# Mutating an antibody Fv against a Nocardia ANTAR domain-containing protein

The starting design was an antibody Fv seated across helices and loops of an ANTAR domain-containing protein from Nocardia. All structures and binding outcomes here were predicted by computation, and none came from an assay.

Target sequence, possibly one domain of the protein: MTIYANSRSMTSSVTVEWAWRAARSEPAWRLSWLPHHLTREQARAGMELAELLGRTDSVADNQEQARADALAGALGLTVQAALSVLHQRMYDRHPRD

Starting design: VH: EVQLVESGGGLVQPGGSLRLSCAASGFTFSKYYMSWVRQAPGKGLEWVSVIAKLNVTFYADSVKGRFTISRHNSKNTLYLQMNSLRAEDTAVYYCARDNYGFDVWGQGTTVTVSS VL: DIVMTQSPSFLSASVGDRVTITCRASQGINSKKLAWYQQKPGKAPKLLIYAADRLESGVPSRFSGSGSGTEFTLTISSLQPEDFATYYCQQFQNLDSTTFGQGTKLEIK

The two are predicted to dock like this:
Amino acid sequence: MTIYANSRSMTSSVTVEWAWRAARSEPAWRLSWLPHHLTREQARAGMELAELLGRTDSVADNQEQARADALAGALGLTVQAALSVLHQRMYDRHPRD
Amino acid sequence: EVQLVESGGGLVQPGGSLRLSCAASGFTFSKYYMSWVRQAPGKGLEWVSVIAKLNVTFYADSVKGRFTISRHNSKNTLYLQMNSLRAEDTAVYYCARDNYGFDVWGQGTTVTVSS
Amino acid sequence: DIVMTQSPSFLSASVGDRVTITCRASQGINSKKLAWYQQKPGKAPKLLIYAADRLESGVPSRFSGSGSGTEFTLTISSLQPEDFATYYCQQFQNLDSTTFGQGTKLEIK
């Protein structure tokens, strides 16, 4: 389990991205890497996508590509658009010795 | 031991097509973003394209819609399909491994687009 | 796109001199996404400095980098004959718009 969620927030043990409930009525959620209000399901999808795209050791396979497409689609995005935003936020965390 | 070797360059007429290959060895190819960078005769370096994780691709505006980057991880090979070639595409084409900068480069392959 | 402007475009110096090359970005960039390259005639570029100030393995310690925001420098503390080359800075702030400076050609007297 890498995403820790309750009724007010979602955090992750593998990404710095997070989500929070910002309003009383739907769409009620915000996500740290997107600017608009989301449903709880969309916020969860955004958290899962941030974890998937945040892996430093990614392997291209059809299952991972299909999952990424589905998660991005739930947010109204292509995987390309999501990666463009998330890569900017994640690059500082790729260590190089 | 880490090595990139480009091939497939040549002389082609404007409007023609050409496919470049880049053979990688000495590292886990699938773990790295890979780019193409070109250099016109007597000019500076120009980034062309990158293939990132999950085969997500990005292109310089000058080549969008005409060039397609791809990779075949089990063959350790990067490709650049170039269509609708123009005189301004004449350059040495390098493949490069991205690791907080381009830390490994091939020797380049020359593409000449001329009537 | 972020435009990278190098100065000077051409530099002539003697063996033993301290040389500084400047790269200016048209907008602020994360210093971890700035690199410097050396290219000798007929050869592929070689990475010298990554993350603005980190020396690539195998690069002589006379090379160093510094800077943040919009201004970055490459310094050669004591110029050697083998340092005759063209030098490029590069930013890669975004995946869709990596750009290089126009280059600085260094000649040794």

Binder residues are marked HC (heavy chain) or LC (light chain), and unmarked residues belong to the target. Numbering is sequential along each chain, with no antibody scheme applied.

CDR-H2 lay against a mostly helical patch formed by target L53, R55, Q65, Q80, L83 and S84, while CDR-H1 reached D57 and H87. CDR-H3 met the C-terminal loop at Y91, H94 and R96. The light chain also touched Y91, contacted L83, H87, Q88 and D92, and formed a salt bridge from LC E56 to R96. Each candidate was made from the best design so far, called the reference, and compared with it.

## 1. HC K31N + LC L95S

HC K31 in CDR-H1 rested against target D57, and LC L95 in CDR-L3 covered L83 and H87. With both mutated, predicted binding was greatly reduced, and the starting design remained the reference. The candidate could not be placed reliably on the target. Losing a positive charge near D57 or a hydrophobic contact with the helix could have been responsible, but the effects were not separated.

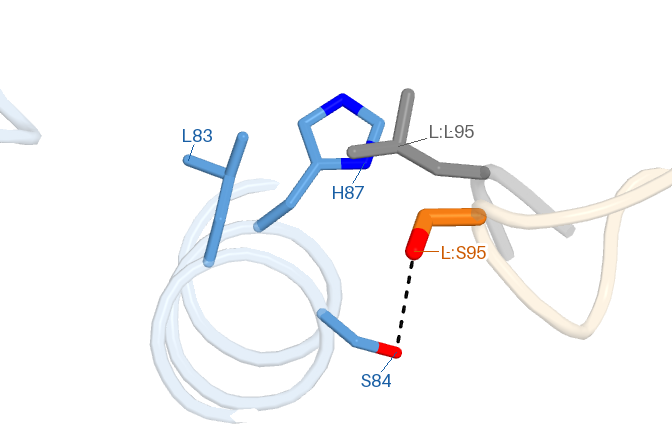
LC L95S is shown near target L83, S84 and H87, with the old side chain gray, the new one orange and target residues blue. In every panel, a dashed line is a polar contact in that particular model; the description keeps to bonds found in a majority of the models.

## 2. LC F92W

In CDR-L3, the ring of LC F92 leaned on target Y91. Enlarging it to tryptophan left predicted binding essentially unchanged, and the mutation was not kept. The indole touched the same tyrosine and found no other partner, so its extra surface apparently added little.

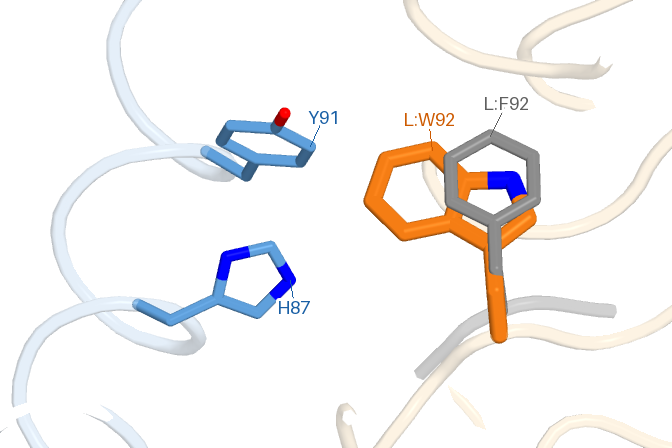
LC F92W is shown beside target H87 and Y91.

## 3. HC L54F

HC L54 in CDR-H2 touched target L53 and Q65. Phenylalanine here gave about the same predicted affinity, so the reference stood. The ring spread across L52, L53, A60, E64, Q65 and A68, while HC V56 reached V79 and LC K32 hydrogen-bonded to the D92 backbone. There was evidently room for a larger hydrophobe, but the contacts did not explain why the wider footprint brought no gain.

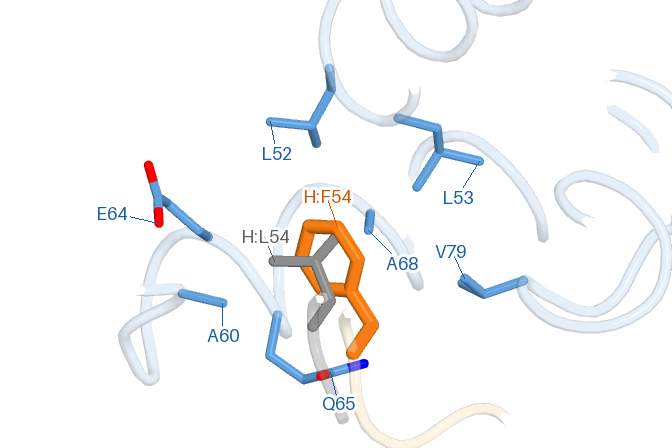
HC L54F is shown among target L52, L53, A60, E64, Q65 and A68.

## 4. HC K53I

HC K53, also in CDR-H2, lay against target L53 and hydrogen-bonded to the backbone of L53 and R55. The isoleucine candidate was far superior by the score and became the reference.

Isoleucine gave up those hydrogen bonds and nestled against L53, R55 and L83. A branched hydrocarbon probably suited the two leucines better than a charged amine, which is costly to remove from water. Contacts changed elsewhere too: HC Y100 gained D92 and R93 but lost R96 and its bond to the H94 backbone, LC K33 bonded to the M90 backbone, and LC N30 lost its bond to D92.

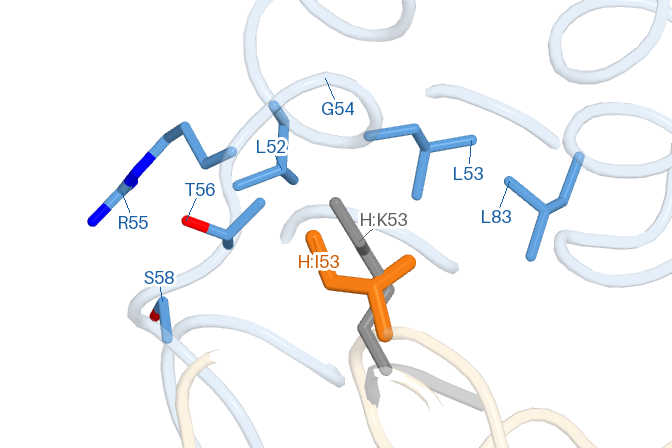
HC K53I is shown with target L52, L53, R55 and L83.

## 5. HC L54K

In the new reference, HC L54 touched target E64 and Q65, with a hydrogen bond from its backbone to Q65. With lysine, the Fv was predicted to bind far worse, and leucine stayed.

The lysine ended up against T56 in a shifted pose. HC I53 lost L53 and L83, and HC V56 traded Q80 for H87, while HC Y33 and HC D98 picked up Y91. Since phenylalanine had been tolerated, the likely problem was charge in a position suited to a hydrophobe, even with the acidic E64 nearby.

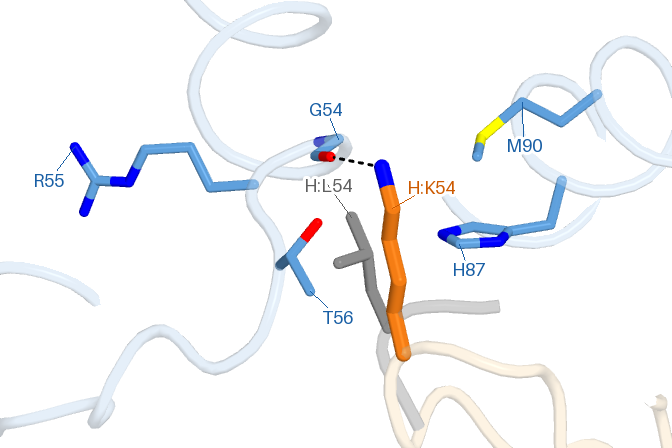
HC L54K is shown near target G54, R55 and T56, with the old binder laid onto the new pose.

## 6. HC F58Y

This mutation added a hydroxyl to HC F58, a CDR-H2 residue resting on target Q80. Predicted affinity was lower, and the candidate was dropped. Tyrosine kept the Q80 contact and added hydrogen bonds to the Q80 and S84 backbone and the S84 side chain. These contacts did not explain the loss, although the new bonds may have failed to repay the cost of desolvating the hydroxyl.

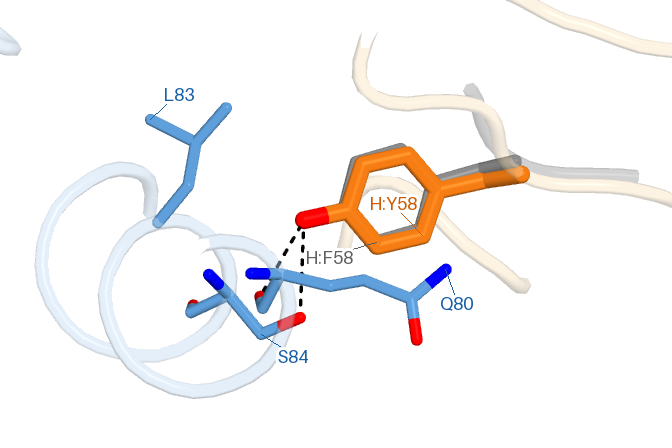
HC F58Y is shown alongside target Q80, L83 and S84.

## 7. HC F58Y + HC Y100R

The same mutation over target Q80 was paired with one in CDR-H3, where HC Y100 lay along M90, Y91, D92, R93 and H94. The pair was far inferior by the score and was not kept.

HC Y58 again bonded to Q80 and S84. HC R100 lost the tyrosine's loop contacts and sat against R96, bringing like charges together. Because HC F58Y alone had cost less, the arginine probably added to the damage through repulsion and lost aromatic packing.

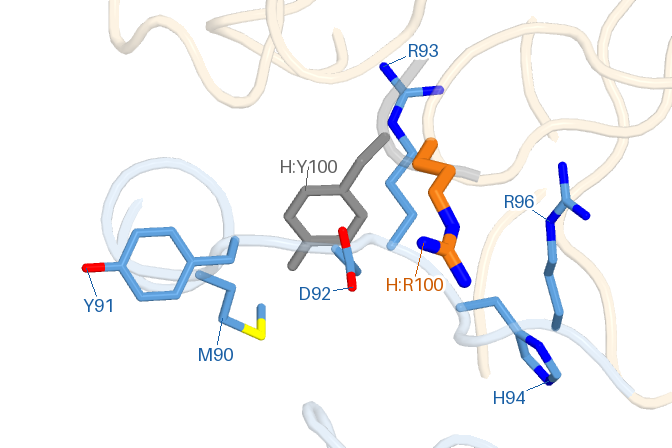
HC Y100R is shown with target M90 through H94 and R96.

## 8. HC Y33R

HC Y33 in CDR-H1 leaned on target R93 in the reference. Arginine reduced predicted binding, so tyrosine was retained. The new side chain only grazed H87, and a salt bridge gained between HC D103 and R93 did not make up the difference. An aromatic ring was probably a better neighbor for R93 than another positive charge.

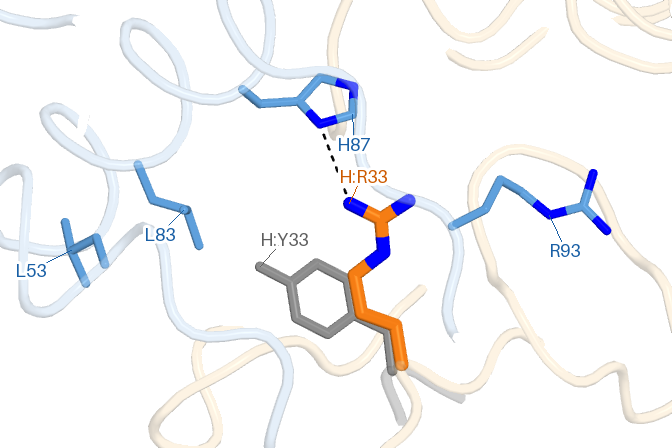
HC Y33R is shown with target L53, L83, H87 and R93.

## 9. HC Y100F + LC L95I

HC Y100, spanning target M90 through H94, lost its hydroxyl, and LC L95, on L83 and H87, became its isomer. This candidate was predicted to bind better, and both mutations were carried forward.

HC F100 still covered M90 through R93, while LC I95 touched only H87. HC D103 gained a salt bridge to R93, but the LC F92 backbone bond to H87 and the packing of LC N94 against Q88 disappeared. The ring apparently served the loop without a hydroxyl, though neither mutation was tried alone and neither could be given the credit.

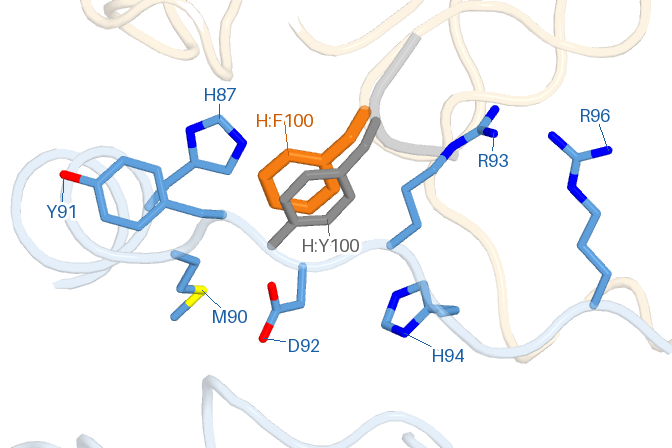
HC Y100F is shown with target H87, M90 through H94, and R96.

## 10. LC K33N

LC K33 in CDR-L1 lay against target Y91 and hydrogen-bonded to the backbone of H87, Q88 and M90. Predicted affinity was much lower with asparagine, and the reference was unchanged.

Only the Y91 contact survived at this position, and the pose moved. HC T28 and HC K31 lost their bonds to D97, while HC F100 and LC Y50 came against R96. Lysine had probably capped the exposed carbonyls at the end of the helix, a job for which asparagine lacked both reach and charge.

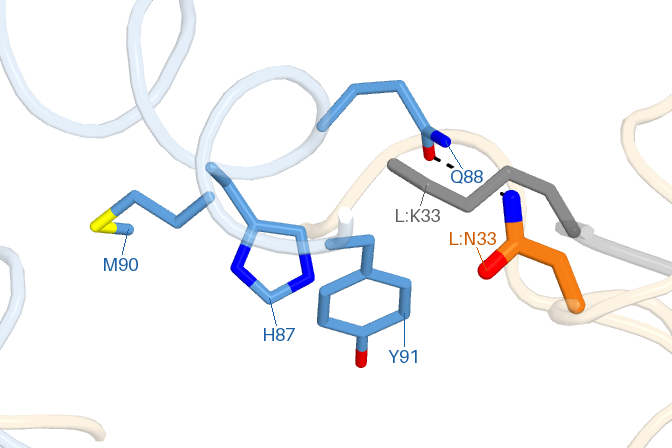
LC K33N is shown beside target H87, Q88, M90 and Y91.

## 11. LC N30D

LC N30, another CDR-L1 residue, rested on target Y91. Predicted binding was improved with aspartate, making this candidate the reference.

LC D30 kept that packing and added a hydrogen bond to Y91, plausibly because a carboxylate accepts a bond from a tyrosine hydroxyl more strongly than an amide does. Elsewhere, HC K31 exchanged its salt bridge with D97 for contact with D57 and a bond from its own backbone to H94.

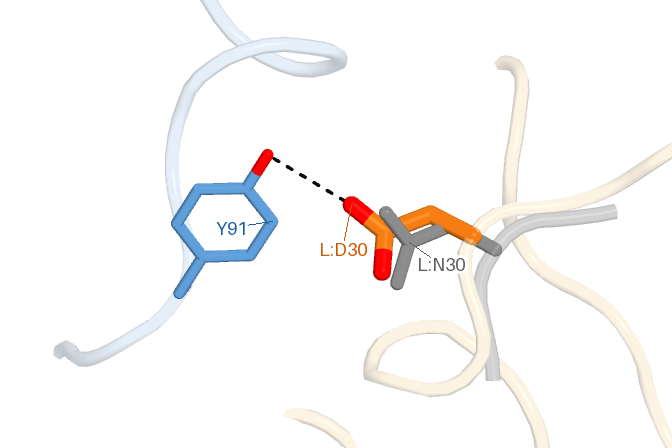
LC N30D is shown next to target Y91.

## 12. HC I53K + LC I95F

HC I53, against target L53, R55 and L83, reverted to lysine, while LC I95, on H87, became phenylalanine. The result was far inferior by the score and was discarded. No dependable binding pose emerged. Candidate 4 made the reversion a likely cause, but the effect of the bulkier light-chain residue remained unknown.

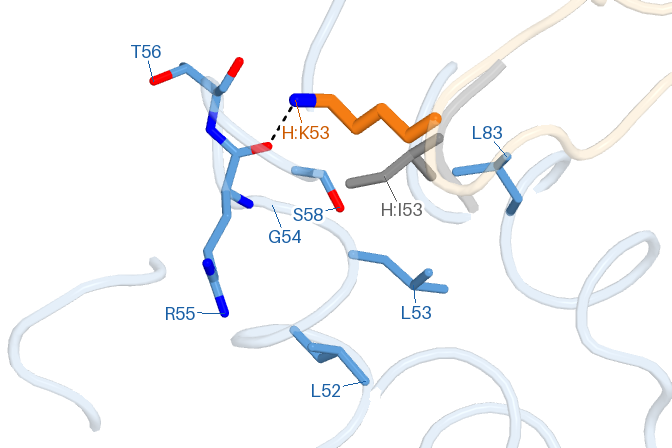
HC I53K is shown with target L52, L53, R55 and L83.

## 13. HC Y33T

Here the HC Y33 ring on target R93 was replaced by a small, branched side chain. Predicted binding was sharply reduced, and tyrosine stayed. The complex was too uncertain for new contacts to be read. Together with the arginine result, this suggested that the position needed a broad aromatic face, perhaps for a cation–π interaction with R93.

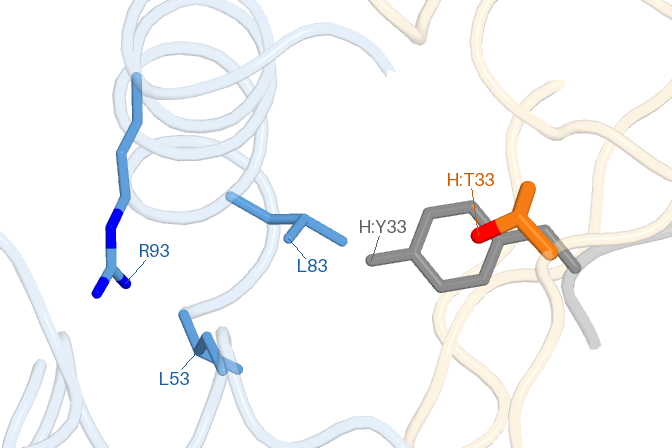
HC Y33T is shown with target L53, L83 and R93.

## 14. HC S30L + HC Y33E

Both mutations fell in CDR-H1, where HC S30 only brushed target S58 and V59 and HC Y33 met R93. The candidate was predicted to bind much worse and was set aside. Although glutamate can pair with arginine, no trustworthy pose was found. Losing the ring again was a plausible cause, but the leucine may also have contributed.

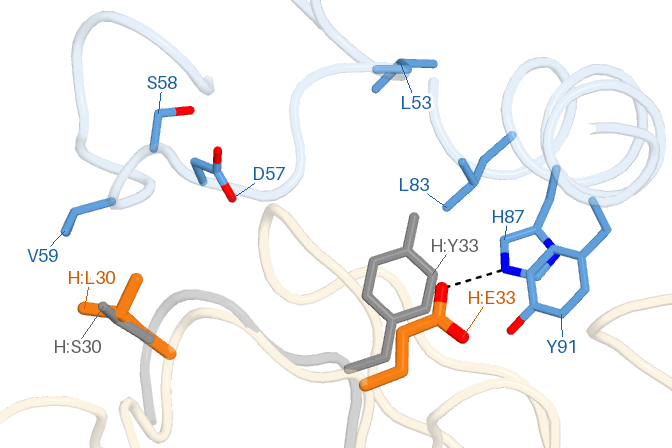
HC S30L + HC Y33E are shown with target D57, S58, V59, H87 and Y91.

## 15. HC Y32K

HC Y32 in CDR-H1 sat against target H94. Lysine gave a far lower predicted affinity and was not adopted.

It hydrogen-bonded to the P95 backbone instead of covering H94. HC K31 gained T56 but lost its bond to H94, HC N99 stopped packing against H94, and HC I53 lost L83. The tyrosine had probably helped hold the histidine where its other partners could reach it.

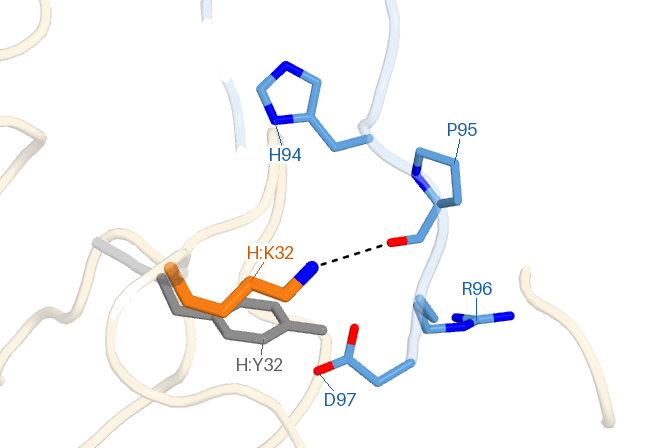
HC Y32K is shown near target H94, P95, R96 and D97.

## 16. HC Y32T

The same tyrosine on target H94 was next changed to threonine. This candidate was inferior by the score, though less severely than the lysine one, and the reference held. Threonine made no lasting contact with the target, and LC K33 lost its packing against Y91. Both results at this position suggested that the ring against H94 was worth keeping.

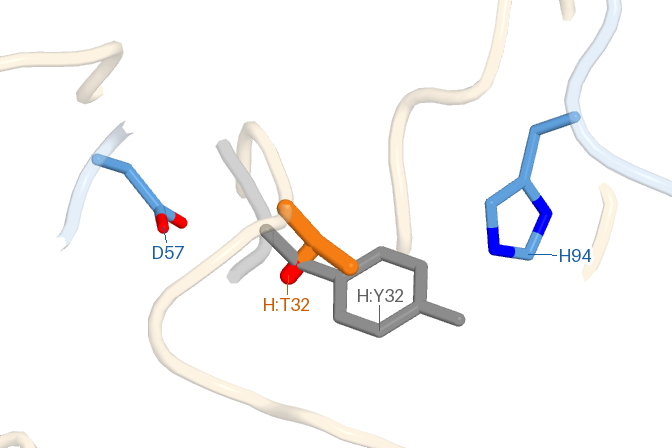
HC Y32T is shown with target D57 and H94.

## 17. LC D30V + LC I95K

LC D30 touched and hydrogen-bonded to target Y91, and LC I95 rested on H87. With valine and lysine in their places, predicted binding was greatly reduced, and neither was kept. The Fv had no reliable placement on the target. Valine could not supply the side-chain hydrogen bond, and lysine put a charge where a hydrophobe had sat, so either could have mattered.

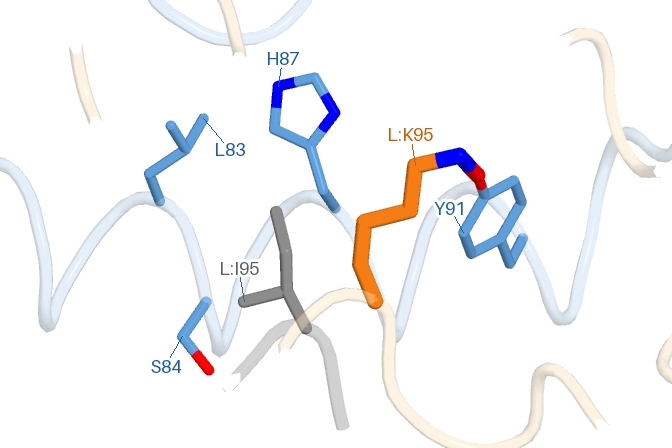
LC I95K is shown with target L83, S84, H87 and Y91.

## The final design and what the target favored

The best design was candidate 11, carrying HC K53I + HC Y100F + LC N30D + LC L95I. It was predicted to bind far better than the start, and its interface was modelled with confidence.

Final design: VH: EVQLVESGGGLVQPGGSLRLSCAASGFTFSKYYMSWVRQAPGKGLEWVSVIAILNVTFYADSVKGRFTISRHNSKNTLYLQMNSLRAEDTAVYYCARDNFGFDVWGQGTTVTVSS VL: DIVMTQSPSFLSASVGDRVTITCRASQGIDSKKLAWYQQKPGKAPKLLIYAADRLESGVPSRFSGSGSGTEFTLTISSLQPEDFATYYCQQFQNIDSTTFGQGTKLEIK

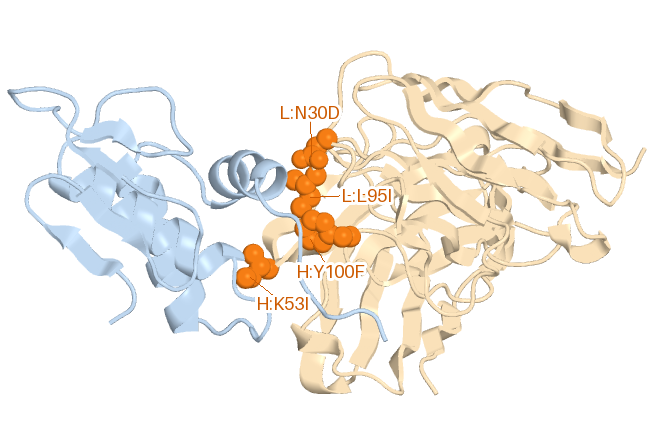
The whole final complex is shown with the target pale blue, the binder pale orange and the side chains that differ from the start as orange spheres.

On the helical patch, the predictions favored a hydrophobic CDR-H2. HC I53 against target L53, R55 and L83 gave the largest gain. HC L54 could be leucine or phenylalanine, and HC F58 on Q80 did better without a hydroxyl. LC I95 supplied an aliphatic contact with H87, although that position was only ever mutated alongside another.

Along the C-terminal loop, the predictions favored aromatic rings: HC Y32 on H94, HC Y33 on R93 and HC F100 across M90 through R93. Charge was favored where it had a specific partner, with LC K33 at the backbone of H87, Q88 and M90, and LC D30 at Y91. HC D103 and LC E56 formed salt bridges with R96 in the final model, though neither was varied.

The predictions argued against lysine in the hydrophobic part of CDR-H2, a positive charge beside R96, shortening LC K33, and replacing the loop-facing rings with small or charged side chains. They favored matching each side chain to its surroundings over simply adding contacts or hydrogen bonds.